User: The target is a bacterial SAM-dependent methyltransferase.

Target sequence: MPESDRQKWNRKYDASTGPASNPSRLVTELARYLPQTGCALDVAGGAGRHAIWLAQRGLQVTLVDVAMAGLQIARQRATAAGVTLTMRELDLEQAAFPVGPWDLILSSHYLQRSLFDGYPQQLAPGGILICLQPTLENLQRHPNPSARFLLEQDELPRLVGSLEIVHYRQGWLEEGRHEAVIVARRPA

Starting binder: DAEELLEVAKELKEEYGMSNEEVAVDFLKQIVYGDGDLEFLAVVGKLINEDTYDLLENFSDEDFEELYDYLENAVEQDDEKLYEDILERFFRR

Here is the predicted structure of the unmutated complex.
């Protein structure tokens, strides 16, 4: 029996709870790689699901995003969680990248390939880059995001360039998305 | 949730002097990269057309696919005109 457009809409809407407030499992599974203290940058972090979690772990977090709506949600949630974030409205395609040194740069579900050339200079010595992004394989099951926002096969290791790769995996997640995850370090 | 998002929209208008259209564009930008989805679209509809839920209940799967194609193009081009076209095409009926 084909599902009606109204039934599809109601299911999609009933499942929606707004932007996620908890960090993704992909990020929390990487907790052992995080610095215990220091400055962290959450690149295009939206409503701050990861920024707030990092701040709760003791990091000094700067959250960057192009849209004020996400940053305002993050401000309200940070206040409720008892943490402080530095927030900046920036279009990273136009503005200068936030000047380091950063002990952690986290880029979750934001792909701007040109930023990777600058990460080595912006990380502190021993600093960590964590990137997560869906790959082209994701199109086998999901129409969005389109290919121009997706990584090619094994592209993350090439993008991190001179950084030391500490952890890398790529594959189908239990949730049904195909993603690549990398942890890379600037040598001390 | 929708109450949180409506409060954010109100704060953007009151504290930053943003128009309904400017707030709606900010919400649209979150959909492509964020975990924002139907609640964000509902707020956009309320800002632009007053009756958010009836508007989106009439979207077919093809309407949603077309909307997301427009959103991804607007994000890639970083062009305010493209966001205005989205508001006109999908939210001002």
């Amino acid at each position: 029996m084909p599902e009606s457009d109204r039934q599809k809409w109601n299911r999609k809407y009933d499942a929606s709870t707004g932007p996620a407030s908890n960090p993704s499992r992909l990020v929390t599974e990487l907790a052992r790689y995080l610095p215990q203290t220091g400055c962290a940058l959450d690149v295009a972090g939206g409503a701050g699901r990861h920024a707030i979690w990092l701040a709760q772990r003791g990091l000094q977090v700067t959250l960057v995003d192009v849209a004020m709506a996400g940053l305002q949600i993050a401000r309200q949630r940070a206040t409720a969680a008892g943490v402080t974030l530095t927030m900046r409205e920036l279009d990273l395609e136009q503005a200068a990248f936030p000047v380091g040194p950063w002990d952690l740069i986290l880029s979750s579900h934001y792909l701007q390939r040109s930023l990777f050339d600058g990460y080595p200079q912006q990380l502190a010595p021993g600093g960590i880059l964590i990137c997560l992004q869906p790959t082209l394989e994701n199109l086998q099951r999901h129409p969005n995001p389109s290919a121009r926002f997706l990584l090619e096969q094994d592209e993350l290791p090439r993008l991190v360039g001179s950084l030391e790769i500490v952890h890398y995996r790529q594959g189908w997640l239990e949730e049904g998305r195909h993603e690549a995850v990398i942890v890379a370090r600037r040598p001390a | 949730d929708a109450e949180e998002l409506l409060e954010v929209a109100k704060e953007l208008k009151e504290e930053y002097g943003m128009s309904n259209e400017e707030v709606a564009v900010d919400f649209l930008k979150q959909i492509v990269y964020g975990d924002g989805d139907l609640e964000f679209l509902a707020v956009v509809g309320k800002l632009i057309n007053e009756d958010t839920y009836d508007l989106l209940e009439n979207f077919s799967d093809e309407d949603f696919e077309e909307l997301y194609d427009y959103l991804e193009n607007a994000v890639e081009q970083d062009d305010e005109k493209l966001y205005e076209d989205i508001l006109e095409r999908f939210f001002r009926r």

All structures and binding outcomes here are computed predictions, not assay results.

The first step is p.Tyr68His, where the binder's tyrosine grazes target Asn144. Which direction does predicted binding move?

Advisor: Downward, so the baseline stays. The variant has no reliable placement on the target, and one faint contact hardly explains that.

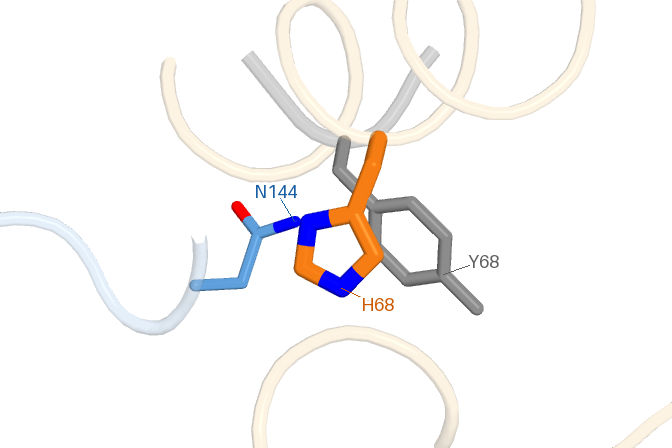
Binder p.Tyr68His beside target Asn144, with the old side chain gray, the new orange and target residues blue. In every panel, a dashed line is a polar contact in that particular model; the discussion ignores those that don't recur across predictions.

User: Binder Leu38 rests against target Trp9, Lys12 and Tyr13. Does p.Leu38Tyr disrupt the modelled association?

Advisor: No, it promotes it, giving a new baseline. Tyr38 lies against target Asp5, Arg6 and Trp9, with a backbone hydrogen bond to Asn10, while binder Glu39 gains a salt bridge to Arg6. The broad ring may suit this helical surface.

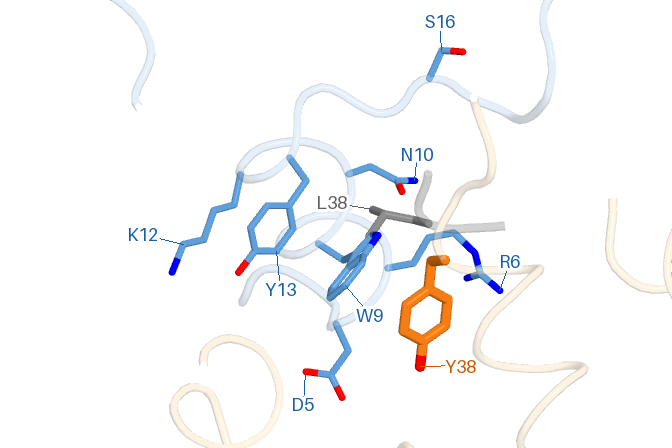
p.Leu38Tyr with target Asp5, Arg6, Trp9, Asn10, Lys12, Tyr13 and Ser16.

User: Binder Leu5 brushes target Ile73, and Leu41 meets target Trp9. Would predicted binding be better or worse after p.Leu5His/p.Leu41Phe?

Advisor: Much worse, with no dependable docked arrangement. Histidine may be too polar beside Ile73, or phenylalanine too bulky beside Trp9.

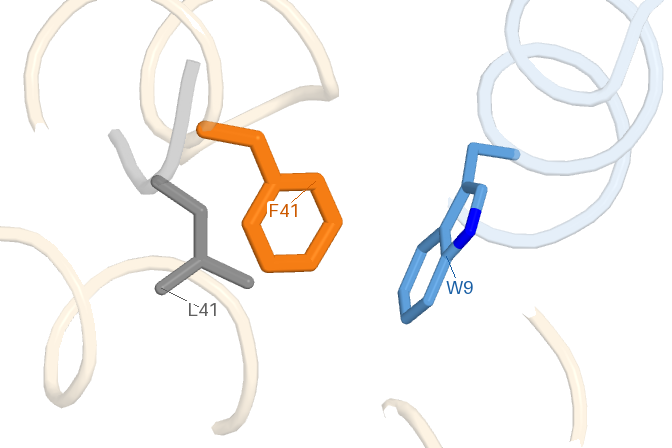
p.Leu41Phe beside target Trp9.

User: Binder Tyr16 leans on target Met68, and Tyr38 covers Asp5, Arg6 and Trp9. Where does p.Tyr16Phe/p.Tyr38Leu move computed binding?

Advisor: Nowhere; it stays about flat, and the baseline holds. Phe16 skims target Met68 and Gln72, and Leu38 keeps Arg6 and Trp9, but the binder's Glu39 salt bridge disappears. The replacements might offset each other.

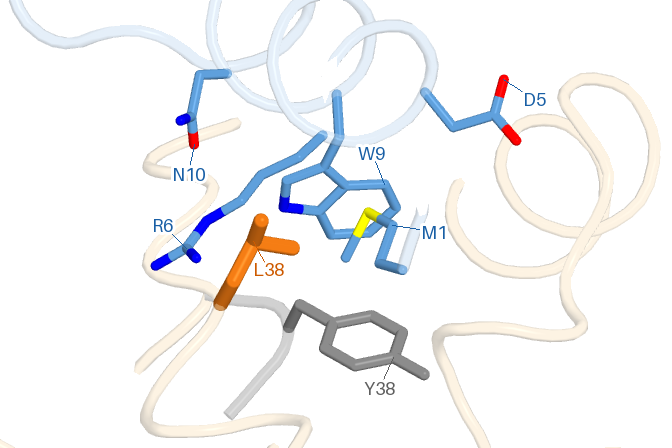
p.Tyr38Leu with target Met1, Asp5, Arg6, Trp9 and Asn10.

User: Binder Phe27 sits against target Ala69, and Glu65 pairs with target Lys12. Does p.Phe27Tyr/p.Glu65Gln disrupt the predicted association?

Advisor: Yes, severely, leaving the binder's placement uncertain. A hydroxyl at a nonpolar contact could be responsible, as could removing the salt bridge's negative charge.

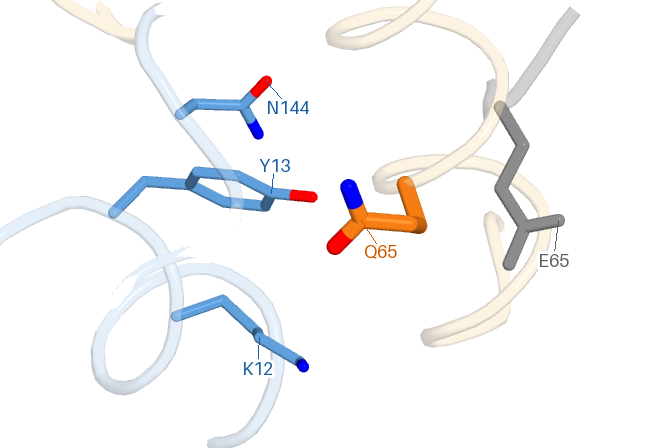
p.Glu65Gln near target Lys12, Tyr13 and Asn144.

User: Binder Lys46 has no lasting target contact. Is binding expected to be better or worse after p.Lys46Glu?

Advisor: Far worse, and no trustworthy complex emerges. Contacts don't explain this, though charge reversal on an already acidic binder might destabilize it.

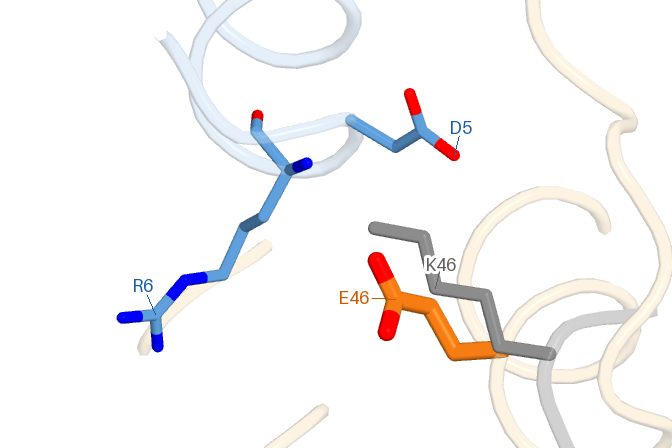
p.Lys46Glu with target Asp5 and Arg6.

User: Binder Glu4 grazes target Ile73 and Arg77, while Leu12 nestles against Met68 and Ala69. Which way does predicted binding go with p.Glu4Asp/p.Leu12Phe?

Advisor: Sharply downward, without a credible binding arrangement. Phenylalanine may crowd the space leucine fits, although the shorter acid could also contribute.

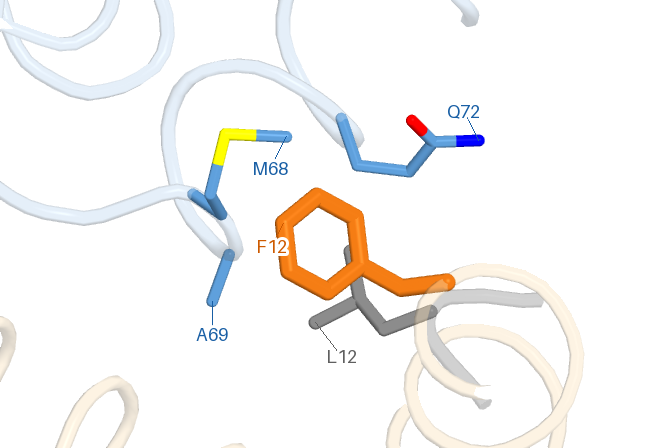
p.Leu12Phe, overlaid on the earlier design's pose, with target Met68, Ala69 and Gln72.

User: Does p.Leu12Pro, at that same contact with target Met68 and Ala69, disrupt the modelled association?

Advisor: Yes, badly; the docking is again unreliable. Proline lacks the backbone NH a helix needs, so it probably distorts the binder's first helix while giving up leucine's packing.

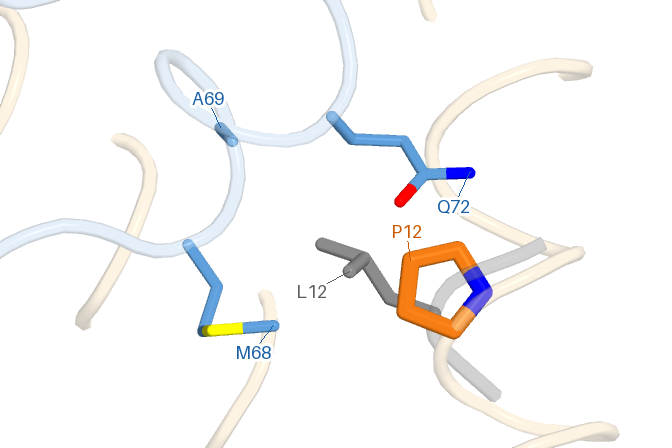
p.Leu12Pro, overlaid on the earlier design's pose, with target Met68, Ala69 and Gln72.

User: Binder Glu11 hydrogen-bonds to target Gln72 and Gln76, and Tyr33 contacts target Val66. Would predicted binding be better or worse after p.Glu11Gln/p.Tyr33Asp?

Advisor: Much worse, with no convincing placement. Glutamine can still hydrogen-bond, so trading a ring for a charge beside valine seems the likelier cause, though neither replacement is tested alone.

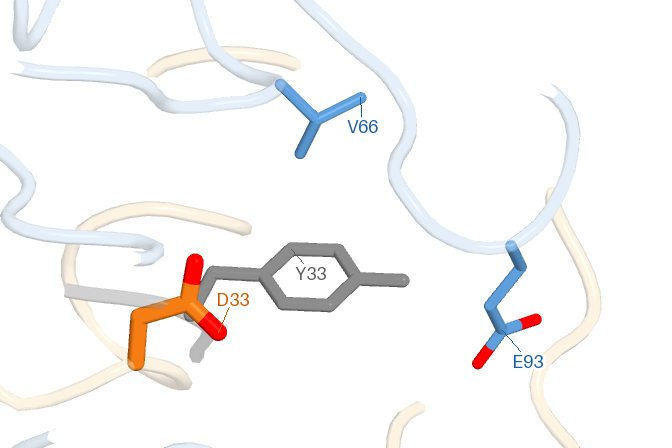
p.Tyr33Asp near target Val66 and Glu93.

User: Binder Tyr16 rests on target Met68. Which direction does computed binding take with p.Tyr16Ser?

Advisor: Steeply downward, and the complex is poorly defined. Serine is probably too small and polar to cover the methionine as a ring does.

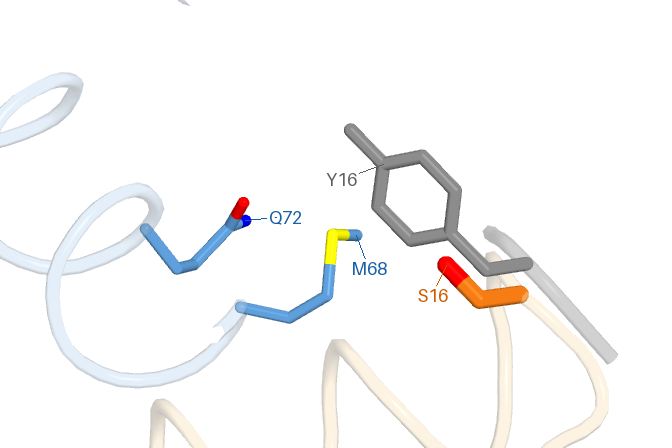
p.Tyr16Ser with target Met68 and Gln72.

User: Binder Ala2 has no steady target partner, and Tyr16 still meets Met68. Does p.Ala2Leu/p.Tyr16Phe disrupt the predicted association?

Advisor: No, it strongly promotes it, and both replacements enter the baseline. Leu2 stays uninvolved and Phe16 keeps target Met68, while binder Leu5, Gln30 and Val32 gain contacts with target Ile73, Ala67 and Phe149, respectively. The hydroxyl looks dispensable, and leucine might steady the helix, but neither replacement can be credited alone.

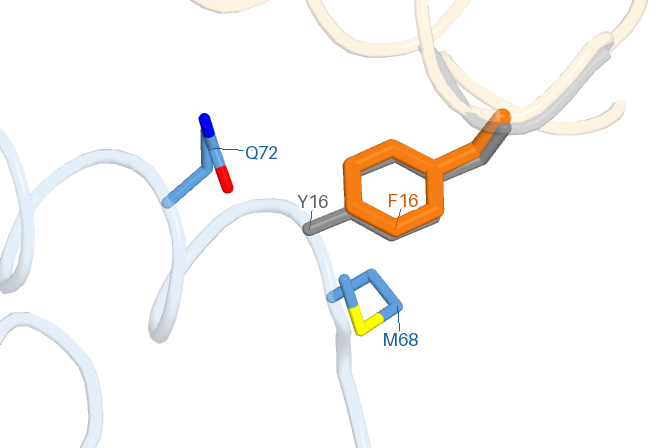
p.Tyr16Phe with target Met68 and Gln72.

User: Binder Asp26 touches target Ala67 and hydrogen-bonds to the backbone of Met68 and Ala69; Glu76 forms a salt bridge with target Arg148. Is predicted binding better or worse after p.Asp26Gln/p.Glu76Arg?

Advisor: Far worse. Gln26 retains only Met68, and Arg76 scarcely reaches Arg148. Glutamine may be too long to make both backbone bonds, and the two arginines probably repel.

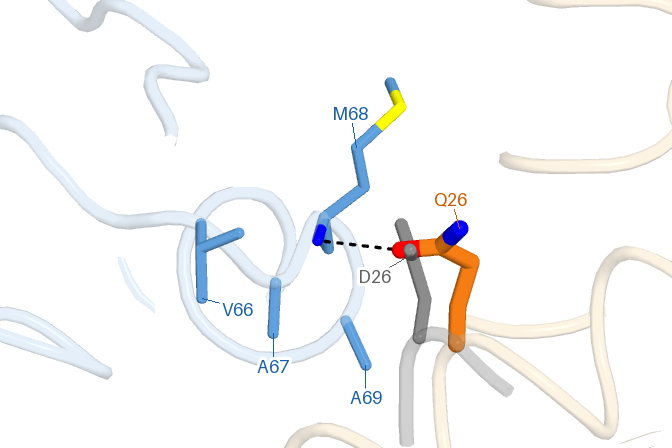
p.Asp26Gln with target Val66, Ala67, Met68 and Ala69.

User: Binder Glu7 brushes target Gln76. Glu72 hydrogen-bonds to target Ser146, pairs with Arg148 and touches Phe149. Where does p.Glu7Arg/p.Glu72Gln move modelled binding?

Advisor: Far downward. Arg7 still brushes Gln76, but binder Gln72 loses that whole network and only grazes target Asn144. This suggests the negative charge anchors the loop contact, although Arg7 may share the blame.

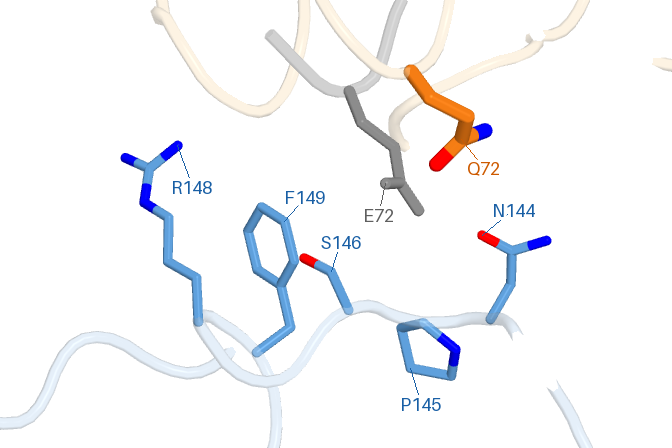
p.Glu72Gln with target Asn144, Pro145, Ser146, Arg148 and Phe149.

User: Binder Asp26 bonds to the backbone of target Met68 and Ala69, and Phe59 skims target Asp5. Does p.Asp26Ser/p.Phe59Leu disrupt the computed association?

Advisor: No, it promotes it, and the pair joins the baseline. Ser26 keeps both bonds, while Leu59 makes no lasting contact. Binder Met18 now meets target Met68, and Tyr33 bonds to the backbone of target Leu111. A small hydroxyl apparently suffices at 26, though either replacement could drive the gain.

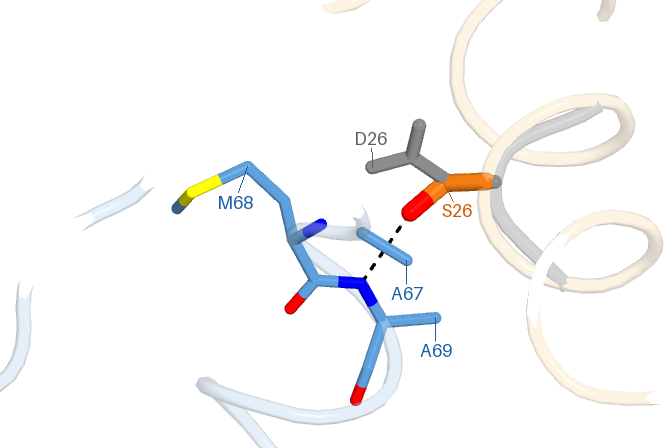
p.Asp26Ser with target Ala67, Met68 and Ala69.

User: Binder Ser26 holds those two backbone bonds, and Tyr38 covers target Asp5, Arg6 and Trp9. Would predicted binding be better or worse after p.Ser26Glu/p.Tyr38Gly?

Advisor: Much worse, and the binder shifts. Glu26 touches target Ala69 without either bond, and Gly38 only skirts Trp9, Asn10 and Tyr13. Excess length at 26 and the missing side chain at 38 are both plausible causes.

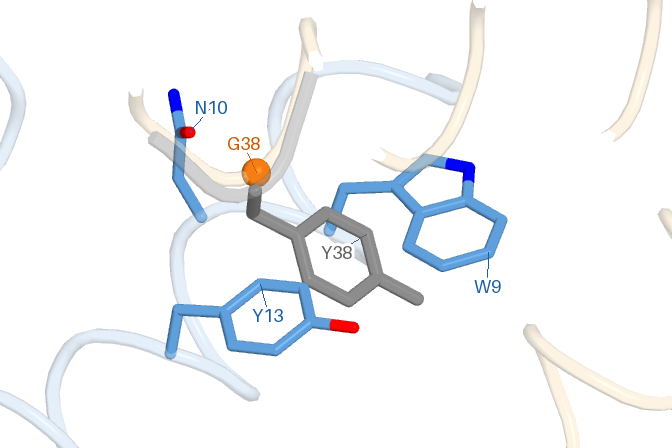
p.Tyr38Gly, with the old binder overlaid on the new pose, near target Trp9, Asn10 and Tyr13.

User: Binder Glu57 lightly touches target Asp5, as Leu71 does Trp9. Which direction does predicted binding move with p.Glu57Arg/p.Leu71Ile?

Advisor: Sharply downward. Arg57 still only grazes Asp5, Ile71 has no steady partner, and the binder shifts, its Ile31 losing target Trp9. Such faint contacts explain little; branched isoleucine might disturb the binder's helical packing.

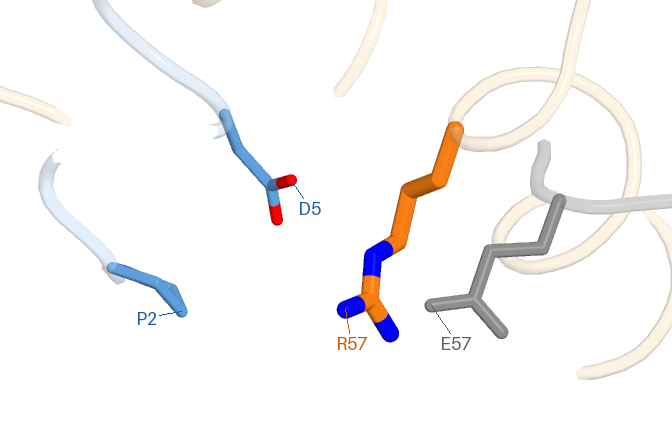
p.Glu57Arg with target Pro2 and Asp5.

User: Which design is best overall, and what does this target want?

Advisor: The best carries p.Ala2Leu/p.Tyr16Phe/p.Asp26Ser/p.Leu38Tyr/p.Phe59Leu. It is predicted to bind far better than the start, with a confidently modelled interface.

Its sequence: DLEELLEVAKELKEEFGMSNEEVAVSFLKQIVYGDGDYEFLAVVGKLINEDTYDLLENLSDEDFEELYDYLENAVEQDDEKLYEDILERFFRR

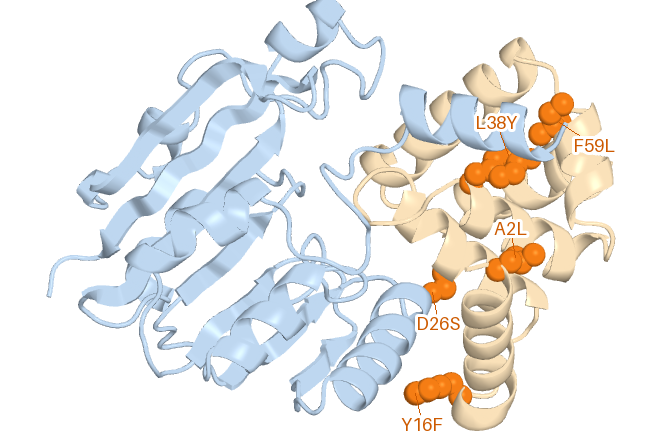
The whole final complex, target pale blue and binder pale orange, with side chains that differ from the start as orange spheres.

The predictions favor covering three target patches. Around Trp9, they favor large hydrophobic or aromatic binder residues: Tyr38, with Ile31, Leu41, Phe64, Leu67 and Tyr68. Around Met68, Ala69 and Ile73, they favor binder Leu5, Leu12, Phe27 and a ring at 16, plus a short hydrogen-bonding side chain at 26. At the loop bearing Ser146, Arg148 and Phe149, they favor binder Glu72 and Glu76, with Val32, Tyr33 and Val75 against the target's phenylalanine.

They argue against proline at binder position 12, serine at 16, histidine at 68 and glutamate at 46. Less certainly, since these come in pairs, they disfavor extra bulk at 12 or 41, long side chains at 26, aspartate at 33, glycine at 38, and losing the negative charge at 65, 72 or 76.